User: The target is a DUF192 domain-containing protein from Shewanella, and a minibinder is modelled against a site spanning its helices, strands and loops.

Target sequence: MRTTSLSDHLQQPLIKQLYCPDNFWQRLRGLIGRPQLTADEGLFLPRCAAIHMLGMRLPLDIVFLDKELRVQRIVDGLKPGRFARCSQSYHTLELGSGAAQRLKLEIGQQLKIKGFK

Starting binder: NEAEDREGDAESAMLQKMSLAELRVVMMEKIEKARDRLRKLGELEEAQAKQNALEDPDDFFRNVRKLAEEAGQTLKAVYVNLIMKFQAQAELQ

Modelled complex:
């Protein structure tokens, strides 16, 4: 996977190591078989509006974004084996459990991803 | 929202009652619809389309089986998850 970063609308850093899948299988596998995310890590899934916690052992925070990267929905601590969807979203972030609250993410907040339009 | 989550849970439960053969047919249908939606939105790039593994269904389903083993999940659970993910992709706004 390639690595980029997440920042707020003022370009203040939020996540320093944001993983992006480079192909369909990386996108499908997601975090399966990877070490638990640190506070500085996340996964960006472009063009994704639903998450199933397949093969995960620990909860994740799920952030659904619209096409312009504005926060549409936040699911704090989605548990293993559970499902979440946001029909109004266009992209998804997976973060370590508790990260959304720690970063003070809010509905409607504008985010930026380095190298992504 | 919680209503969409409940709909997803109900859909998952219904799909889990289907056979693997039926689920494969549904999955291929949802994949096709998802690709068509992305094409209509101008978001499907040629390189990304090639890596969707739709060009070789046998290779695709072999890789799905490997994913199920890696995830420690049944093949049915993986099929249900992928169907729901591709359906969400097909409905992308």
């Amino acid at each position: 996977m390639r690595t980029t970063s997440l920042s707020d609308h003022l370009q203040q850093p939020l996540i320093k190591q944001l993983y992006c899948p480079d192909n369909f299988w990386q996108r499908l596998r997601g975090l399966i078989g990877r070490p638990q995310l640190t506070a500085d890590e996340g996964l960006f899934l472009p063009r994704c509006a639903a998450i199933h916690m397949l093969g995960m052992r620990l909860p994740l925070d799920i952030v659904f974004l619209d096409k312009e990267l504005r926060v549409q929905r936040i699911v704090d601590g989605l548990k293993p084996g559970r499902f979440a969807r946001c029909s109004q979203s266009y992209h998804t972030l997976e973060l370590g459990s508790g990260a959304a609250q720690r970063l003070k993410l809010e509905i409607g907040q504008q985010l930026k991803i380095k190298g992504f339009k | 929202n919680e209503a969409e989550d409940r709909e997803g849970d109900a859909e998952s439960a219904m799909l889990q009652k289907m056979s693997l053969a039926e689920l494969r047919v549904v999955m291929m249908e949802k994949i096709e619809k998802a690709r068509d939606r992305l094409r209509k939105l101008g978001e499907l790039e040629e390189a990304q389309a090639k890596q969707n593994a739709l060009e070789d269904p046998d290779d695709f389903f072999r890789n799905v089986r490997k994913l199920a083993e890696e995830a420690g999940q049944t093949l049915k659970a993986v099929y249900v998850n992928l169907i729901m993910k591709f359906q969400a992709q097909a409905e992308l706004q």

What does the site look like?

Reply: The target's helical part presents Phe24, Trp25, Arg27, Leu28, Arg29, Leu31 and Ile32. Its strands and loops add residues including Arg47, His52, Leu54, Arg73, Arg82, Phe83, Arg85 and Tyr90. All structures and binding changes here are computed, with no measurement to confirm them.

User: Each trial modifies the running best, initially the starting binder. What does p.Ala88Arg + p.Gln93Arg do?

Reply: Predicted binding is weaker, so the starting binder stays. Binder Ala88 originally grazes target Ala50 and Arg85, and binder Gln93 grazes target Tyr90. The mutant cannot be placed reliably, so repulsion from the target's arginines is only a guess.

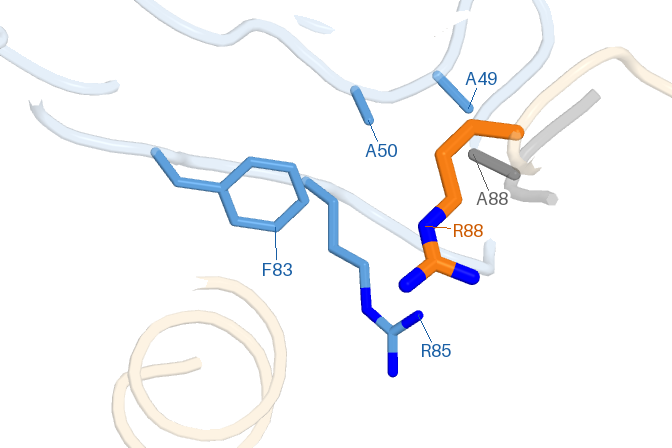
Binder p.Ala88Arg, old side chain gray and new orange, with target Ala49, Ala50, Phe83 and Arg85 in blue. Only one of the repeated predictions is pictured each time, with dashes for its possible hydrogen bonds; the text follows the consensus of the predictions, so the two can differ.

User: What about p.Asp9Glu + p.Leu44Glu?

Reply: Predicted affinity increases greatly, and both mutations carry forward. Binder Asp9 hardly reaches target Arg82 and Phe83. Glu9, one methylene longer, rests against both, forming a salt bridge to Arg82 and a hydrogen bond to Phe83's backbone. Binder position 44 has no lasting contact either way, though neighbouring Glu43 gains a hydrogen bond to target Tyr90. Extra reach plausibly helps, but neither mutation is tested alone.

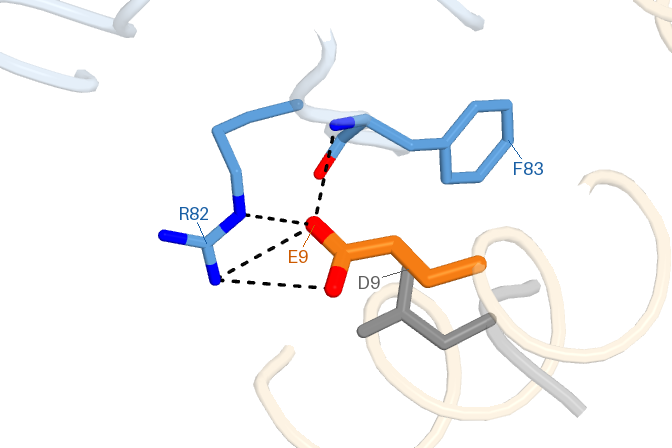
Binder p.Asp9Glu with target Arg82 and Phe83.

User: And p.Glu9Leu + p.Val80Leu?

Reply: This is expected to be a much weaker binder and is dropped. Leucine cannot reproduce binder Glu9's salt bridge to target Arg82, and enlarging binder Val80 might disturb its fit against target Leu54. Without a dependable model of the complex, both explanations remain tentative.

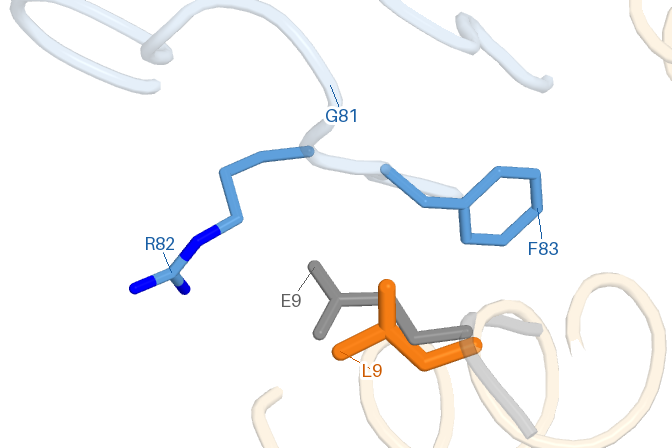
Binder p.Glu9Leu with target Gly81, Arg82 and Phe83.

User: How does p.Asn81Gln fare?

Reply: It is predicted to be harmless, but brings no gain and is not kept. Binder Asn81 hydrogen-bonds to the backbone of target His52 and Leu54. Gln81 lies against both and bonds to His52 through its own backbone, apparently an even trade.

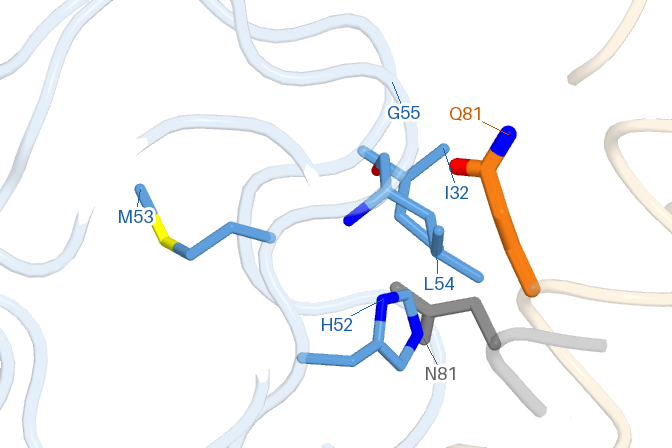
Binder p.Asn81Gln with target His52, Met53 and Leu54.

User: What happens with p.Leu82Gln?

Reply: Predicted affinity decreases sharply, so leucine stays. Both side chains touch target Leu28, leaving the drop unexplained locally. Farther away, binder Leu41 loses target Tyr90 and binder Glu43 loses its salt bridge to target Arg47, which may matter more.

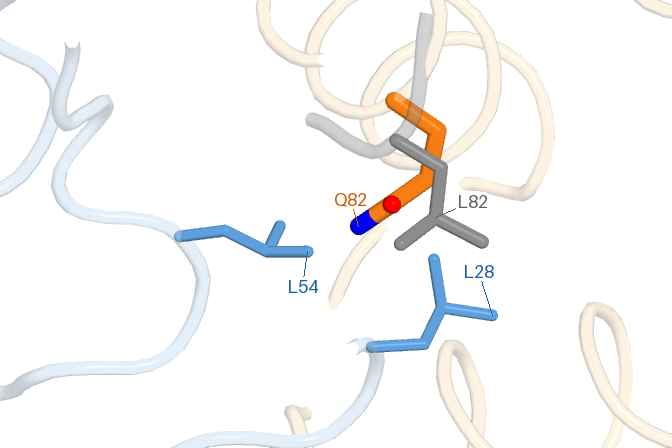
Binder p.Leu82Gln with target Leu28 and Leu54.

User: What about p.Ala49Ser + p.Ala71Asp?

Reply: The pair is predicted to be harmful and is discarded. Binder Ala49 sits against target Phe24, whereas serine makes no stable contact. Binder position 71 trades packing against target Ile32 for a salt bridge to target Arg29. That bridge seemingly cannot repay the lost nonpolar contacts, though the mutations' effects cannot be separated.

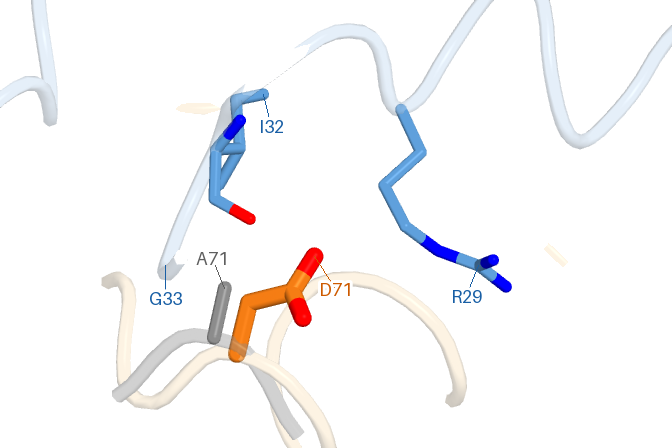
Binder p.Ala71Asp with target Arg29, Ile32 and Gly33.

User: And p.Leu41Ile?

Reply: Predicted binding is much weaker, and the running best stands. Binder Leu41 leans on target Tyr90, while isoleucine finds no steady partner. Binder Glu43 also loses its bonds to target Arg47 and Tyr90. Isoleucine is similarly hydrophobic but branches nearer the backbone, suggesting that shape matters here.

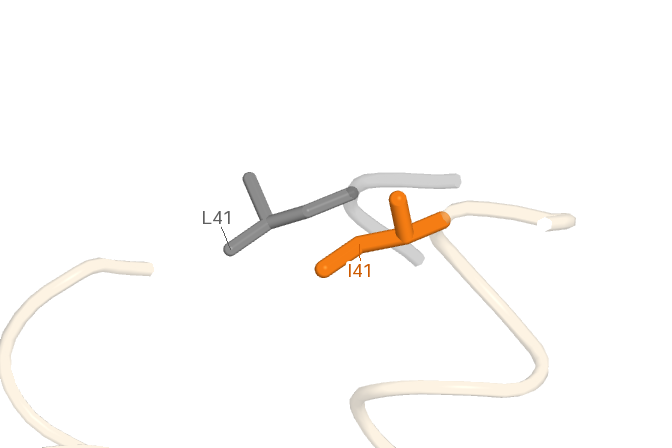
Binder p.Leu41Ile, with the old binder overlaid on the new pose and no target residue near enough to draw.

User: What does p.Leu41Gly + p.Lys85Arg do?

Reply: Predicted affinity decreases, so neither is kept. Glycine removes the binder side chain that meets target Tyr90. Binder Arg85 retains lysine's hydrogen bond to target Leu28's backbone and adds one to target Arg27's. Lost packing could be responsible, but this trial does not isolate it.

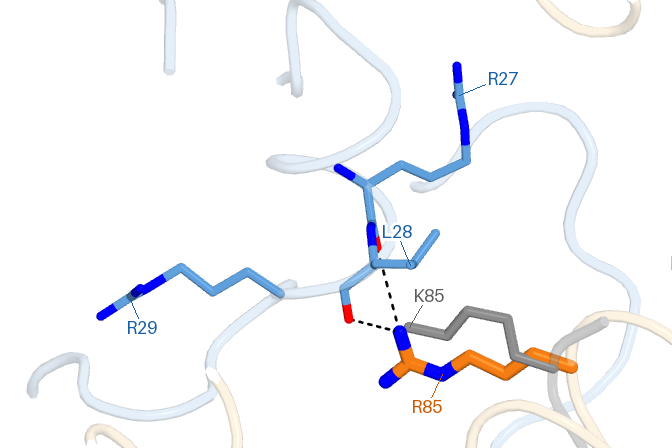
Binder p.Lys85Arg with target Arg27, Leu28 and Arg29.

User: How about p.Asp5Lys + p.Gln89His?

Reply: The combination is predicted to be very harmful and is dropped. Binder Asp5 forms a salt bridge with target Arg73, touches target Ala84 and hydrogen-bonds to target Arg85's backbone. Lysine gives these up and puts positive charge beside Arg73, the likelier cause. Binder His89 preserves glutamine's hydrogen bond to target Arg47's backbone and adds one to target Arg27.

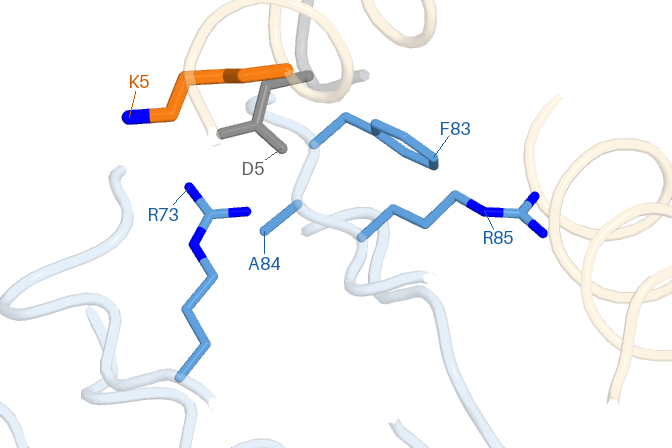
Binder p.Asp5Lys with target Arg73, Ala84 and Arg85.

User: And p.Glu46Asn?

Reply: The mutant is expected to be a far weaker binder, so glutamate remains. Binder Glu46 forms salt bridges with target Arg27 and Arg47, while the shorter, neutral asparagine merely brushes target Phe24. Binder Glu43 and Gln89 also lose hydrogen bonds. Charge and reach probably both count here.

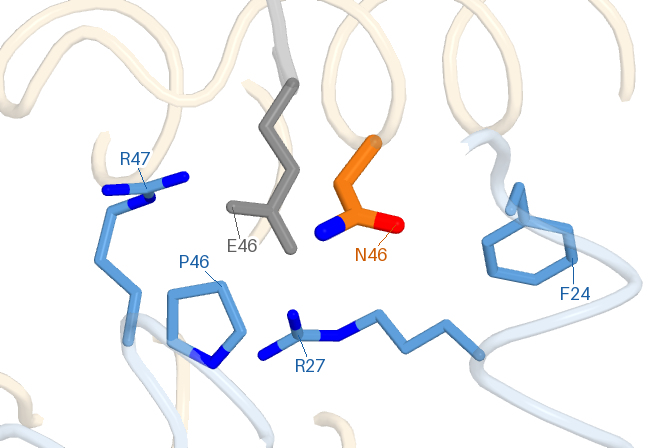
Binder p.Glu46Asn with target Phe24, Arg27 and Arg47.

User: What happens with p.Lys50Leu?

Reply: Predicted binding is much stronger, making this the running best. Binder Lys50 lies against target Phe24 but brings positive charge close to target Arg27. Leucine keeps the aromatic contact without that charge, which likely relieves repulsion. Binder Glu43 also gains packing against target Tyr90.

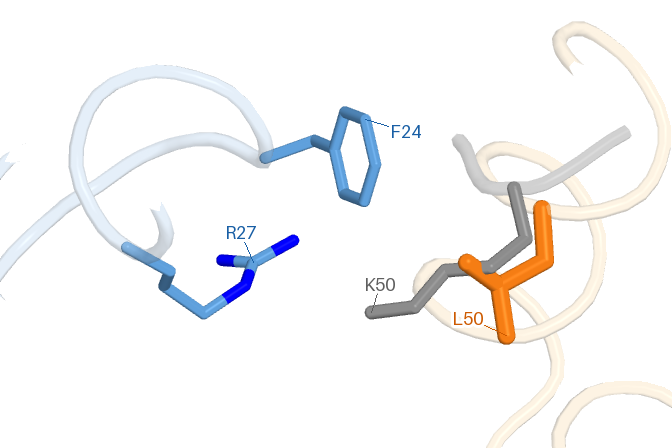
Binder p.Lys50Leu with target Phe24 and Arg27.

User: What about p.Asn81Phe + p.Lys85His?

Reply: Predicted affinity is about unchanged, and neither carries forward. Binder position 81 exchanges a hydrogen bond to target His52's backbone for packing against target Ile32, His52 and Leu54. Binder position 85 keeps target Leu31 but swaps target Ala50 and Ile51 for Cys48. Each mutation could be neutral, or they could cancel.

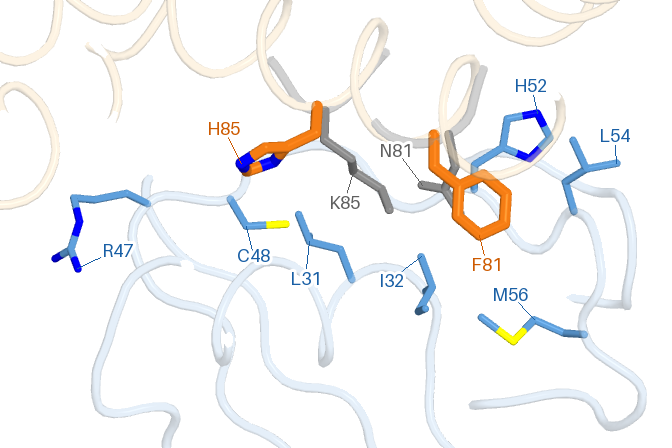
Binder p.Asn81Phe + p.Lys85His with target Leu31, Ile32, Cys48, His52 and Leu54.

User: And p.Glu46Arg + p.Leu50Phe?

Reply: Predicted binding is weaker, so both are discarded. Binder Arg46 forfeits glutamate's salt bridges and sits against like-charged target Arg47, which also loses its bridge to binder Glu43. Binder Phe50 contacts target Phe24 just as leucine does. Charge reversal is the more plausible cause, although it is not tested alone.

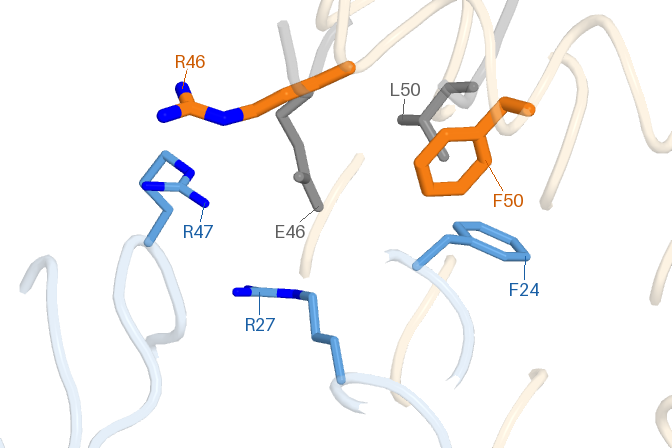
Binder p.Glu46Arg + p.Leu50Phe with target Phe24, Arg27 and Arg47.

User: How does p.Asp5Glu + p.Glu9Tyr fare?

Reply: Predicted affinity decreases greatly, leaving the running best in place. Binder Glu5 keeps the bridge to target Arg73 but loses aspartate's contacts with target Ala84 and Arg85. Binder Tyr9 touches and hydrogen-bonds to target Arg82, but lacks glutamate's salt bridge and its hold on target Phe83. Either loss could contribute.

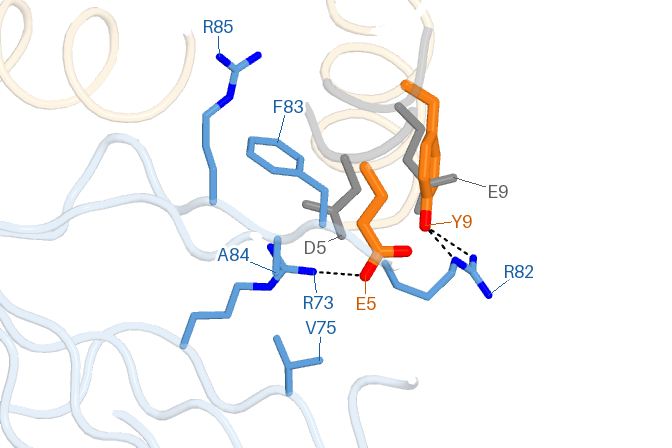
Binder p.Asp5Glu + p.Glu9Tyr with target Arg73, Arg82, Phe83, Ala84 and Arg85.

User: What does p.Leu82Lys do?

Reply: It is predicted to be harmless, without a gain that would carry it forward. Binder Leu82 now only skims target Leu28 and Leu31. Lysine lies along Leu28 and hydrogen-bonds to its backbone. Polarity alone therefore seems a poor explanation for the glutamine result, though that trial starts from a different design.

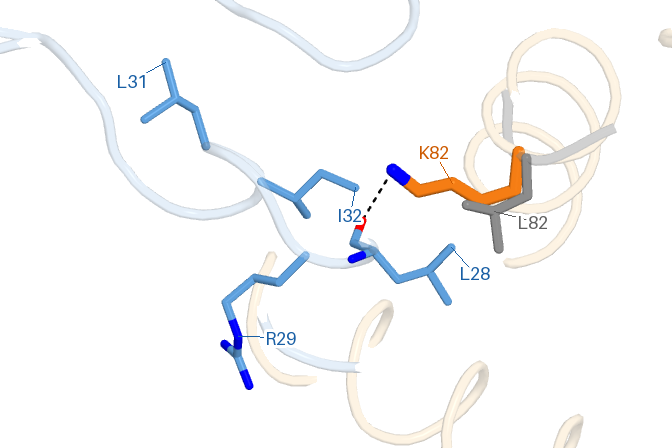
Binder p.Leu82Lys with target Leu28, Arg29, Leu31 and Ile32.

User: And p.Lys85Asp?

Reply: This mutation is predicted to be helpful and joins the running best. Binder Lys85 contacts target Leu31, Ala50 and Ile51. Aspartate keeps Leu31 and forms a salt bridge with target Arg27. The charge pairing probably outweighs the losses, which include binder Asn81's hydrogen bond to target His52's backbone.

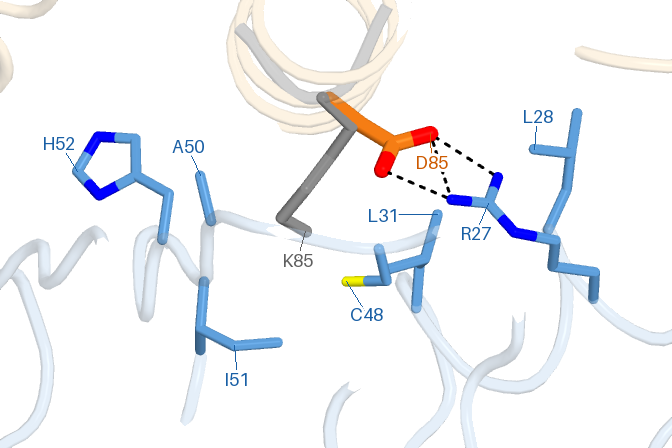
Binder p.Lys85Asp with target Arg27, Leu31, Ala50 and Ile51.

User: What about p.Glu11Arg?

Reply: Predicted binding is essentially the same, and glutamate stays. Neither side chain at binder position 11 holds a contact with the target, which may be why reversing the charge is tolerated.

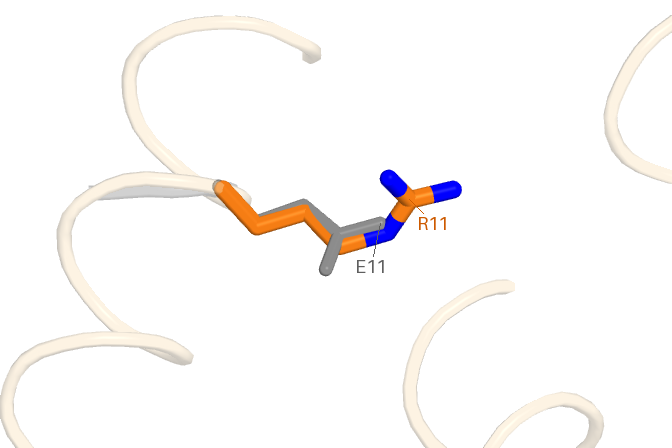
Binder p.Glu11Arg, with no target residue near enough to draw.

User: Which design is best overall?

Reply: The one carrying p.Asp9Glu + p.Leu44Glu + p.Lys50Leu + p.Lys85Asp. It is expected to be a much stronger binder than the start, and its interface is modelled with confidence.

Final binder: NEAEDREGEAESAMLQKMSLAELRVVMMEKIEKARDRLRKLGEEEEAQALQNALEDPDDFFRNVRKLAEEAGQTLKAVYVNLIMDFQAQAELQ

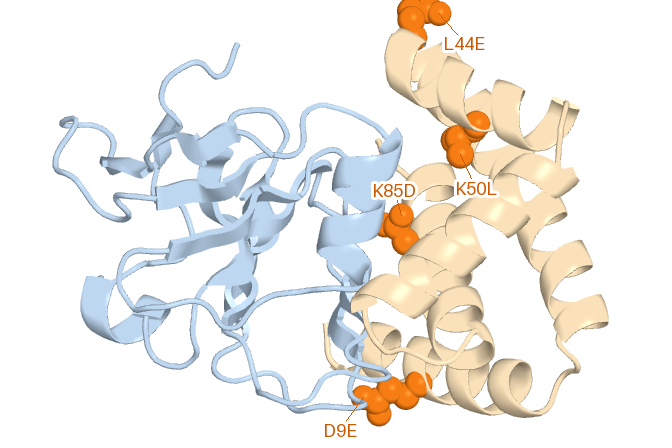
The final complex, target pale blue and binder pale orange, with side chains that differ from the start as orange spheres.

User: What does this target want from a binder?

Reply: The predictions favor acidic side chains facing its arginines: binder Asp5 at target Arg73, binder Glu9 at target Arg82, binder Glu43 and Glu46 at target Arg47, and binder Asp85 at target Arg27. Length may matter too, with aspartate at binder position 5 and glutamate at 9, though that evidence comes from paired mutations.

They also favor nonpolar side chains against its aromatic and aliphatic residues. Binder Leu41 meets target Tyr90, binder Ala49 and Leu50 cover target Phe24, and binder Ala71 meets target Ile32. Binder Phe60, Val64, Leu67 and Phe86 also cover the target's helical patch, but no trial tests them. Binder positions 11 and 81 appear more forgiving.

The predictions argue against positive charge beside the target's arginines, removing the acids at binder positions 5, 9 and 46, glutamine at 82, and isoleucine or probably glycine at 41. Even a new salt bridge may not pay when nonpolar contacts with target Phe24 and Ile32 are lost along with it.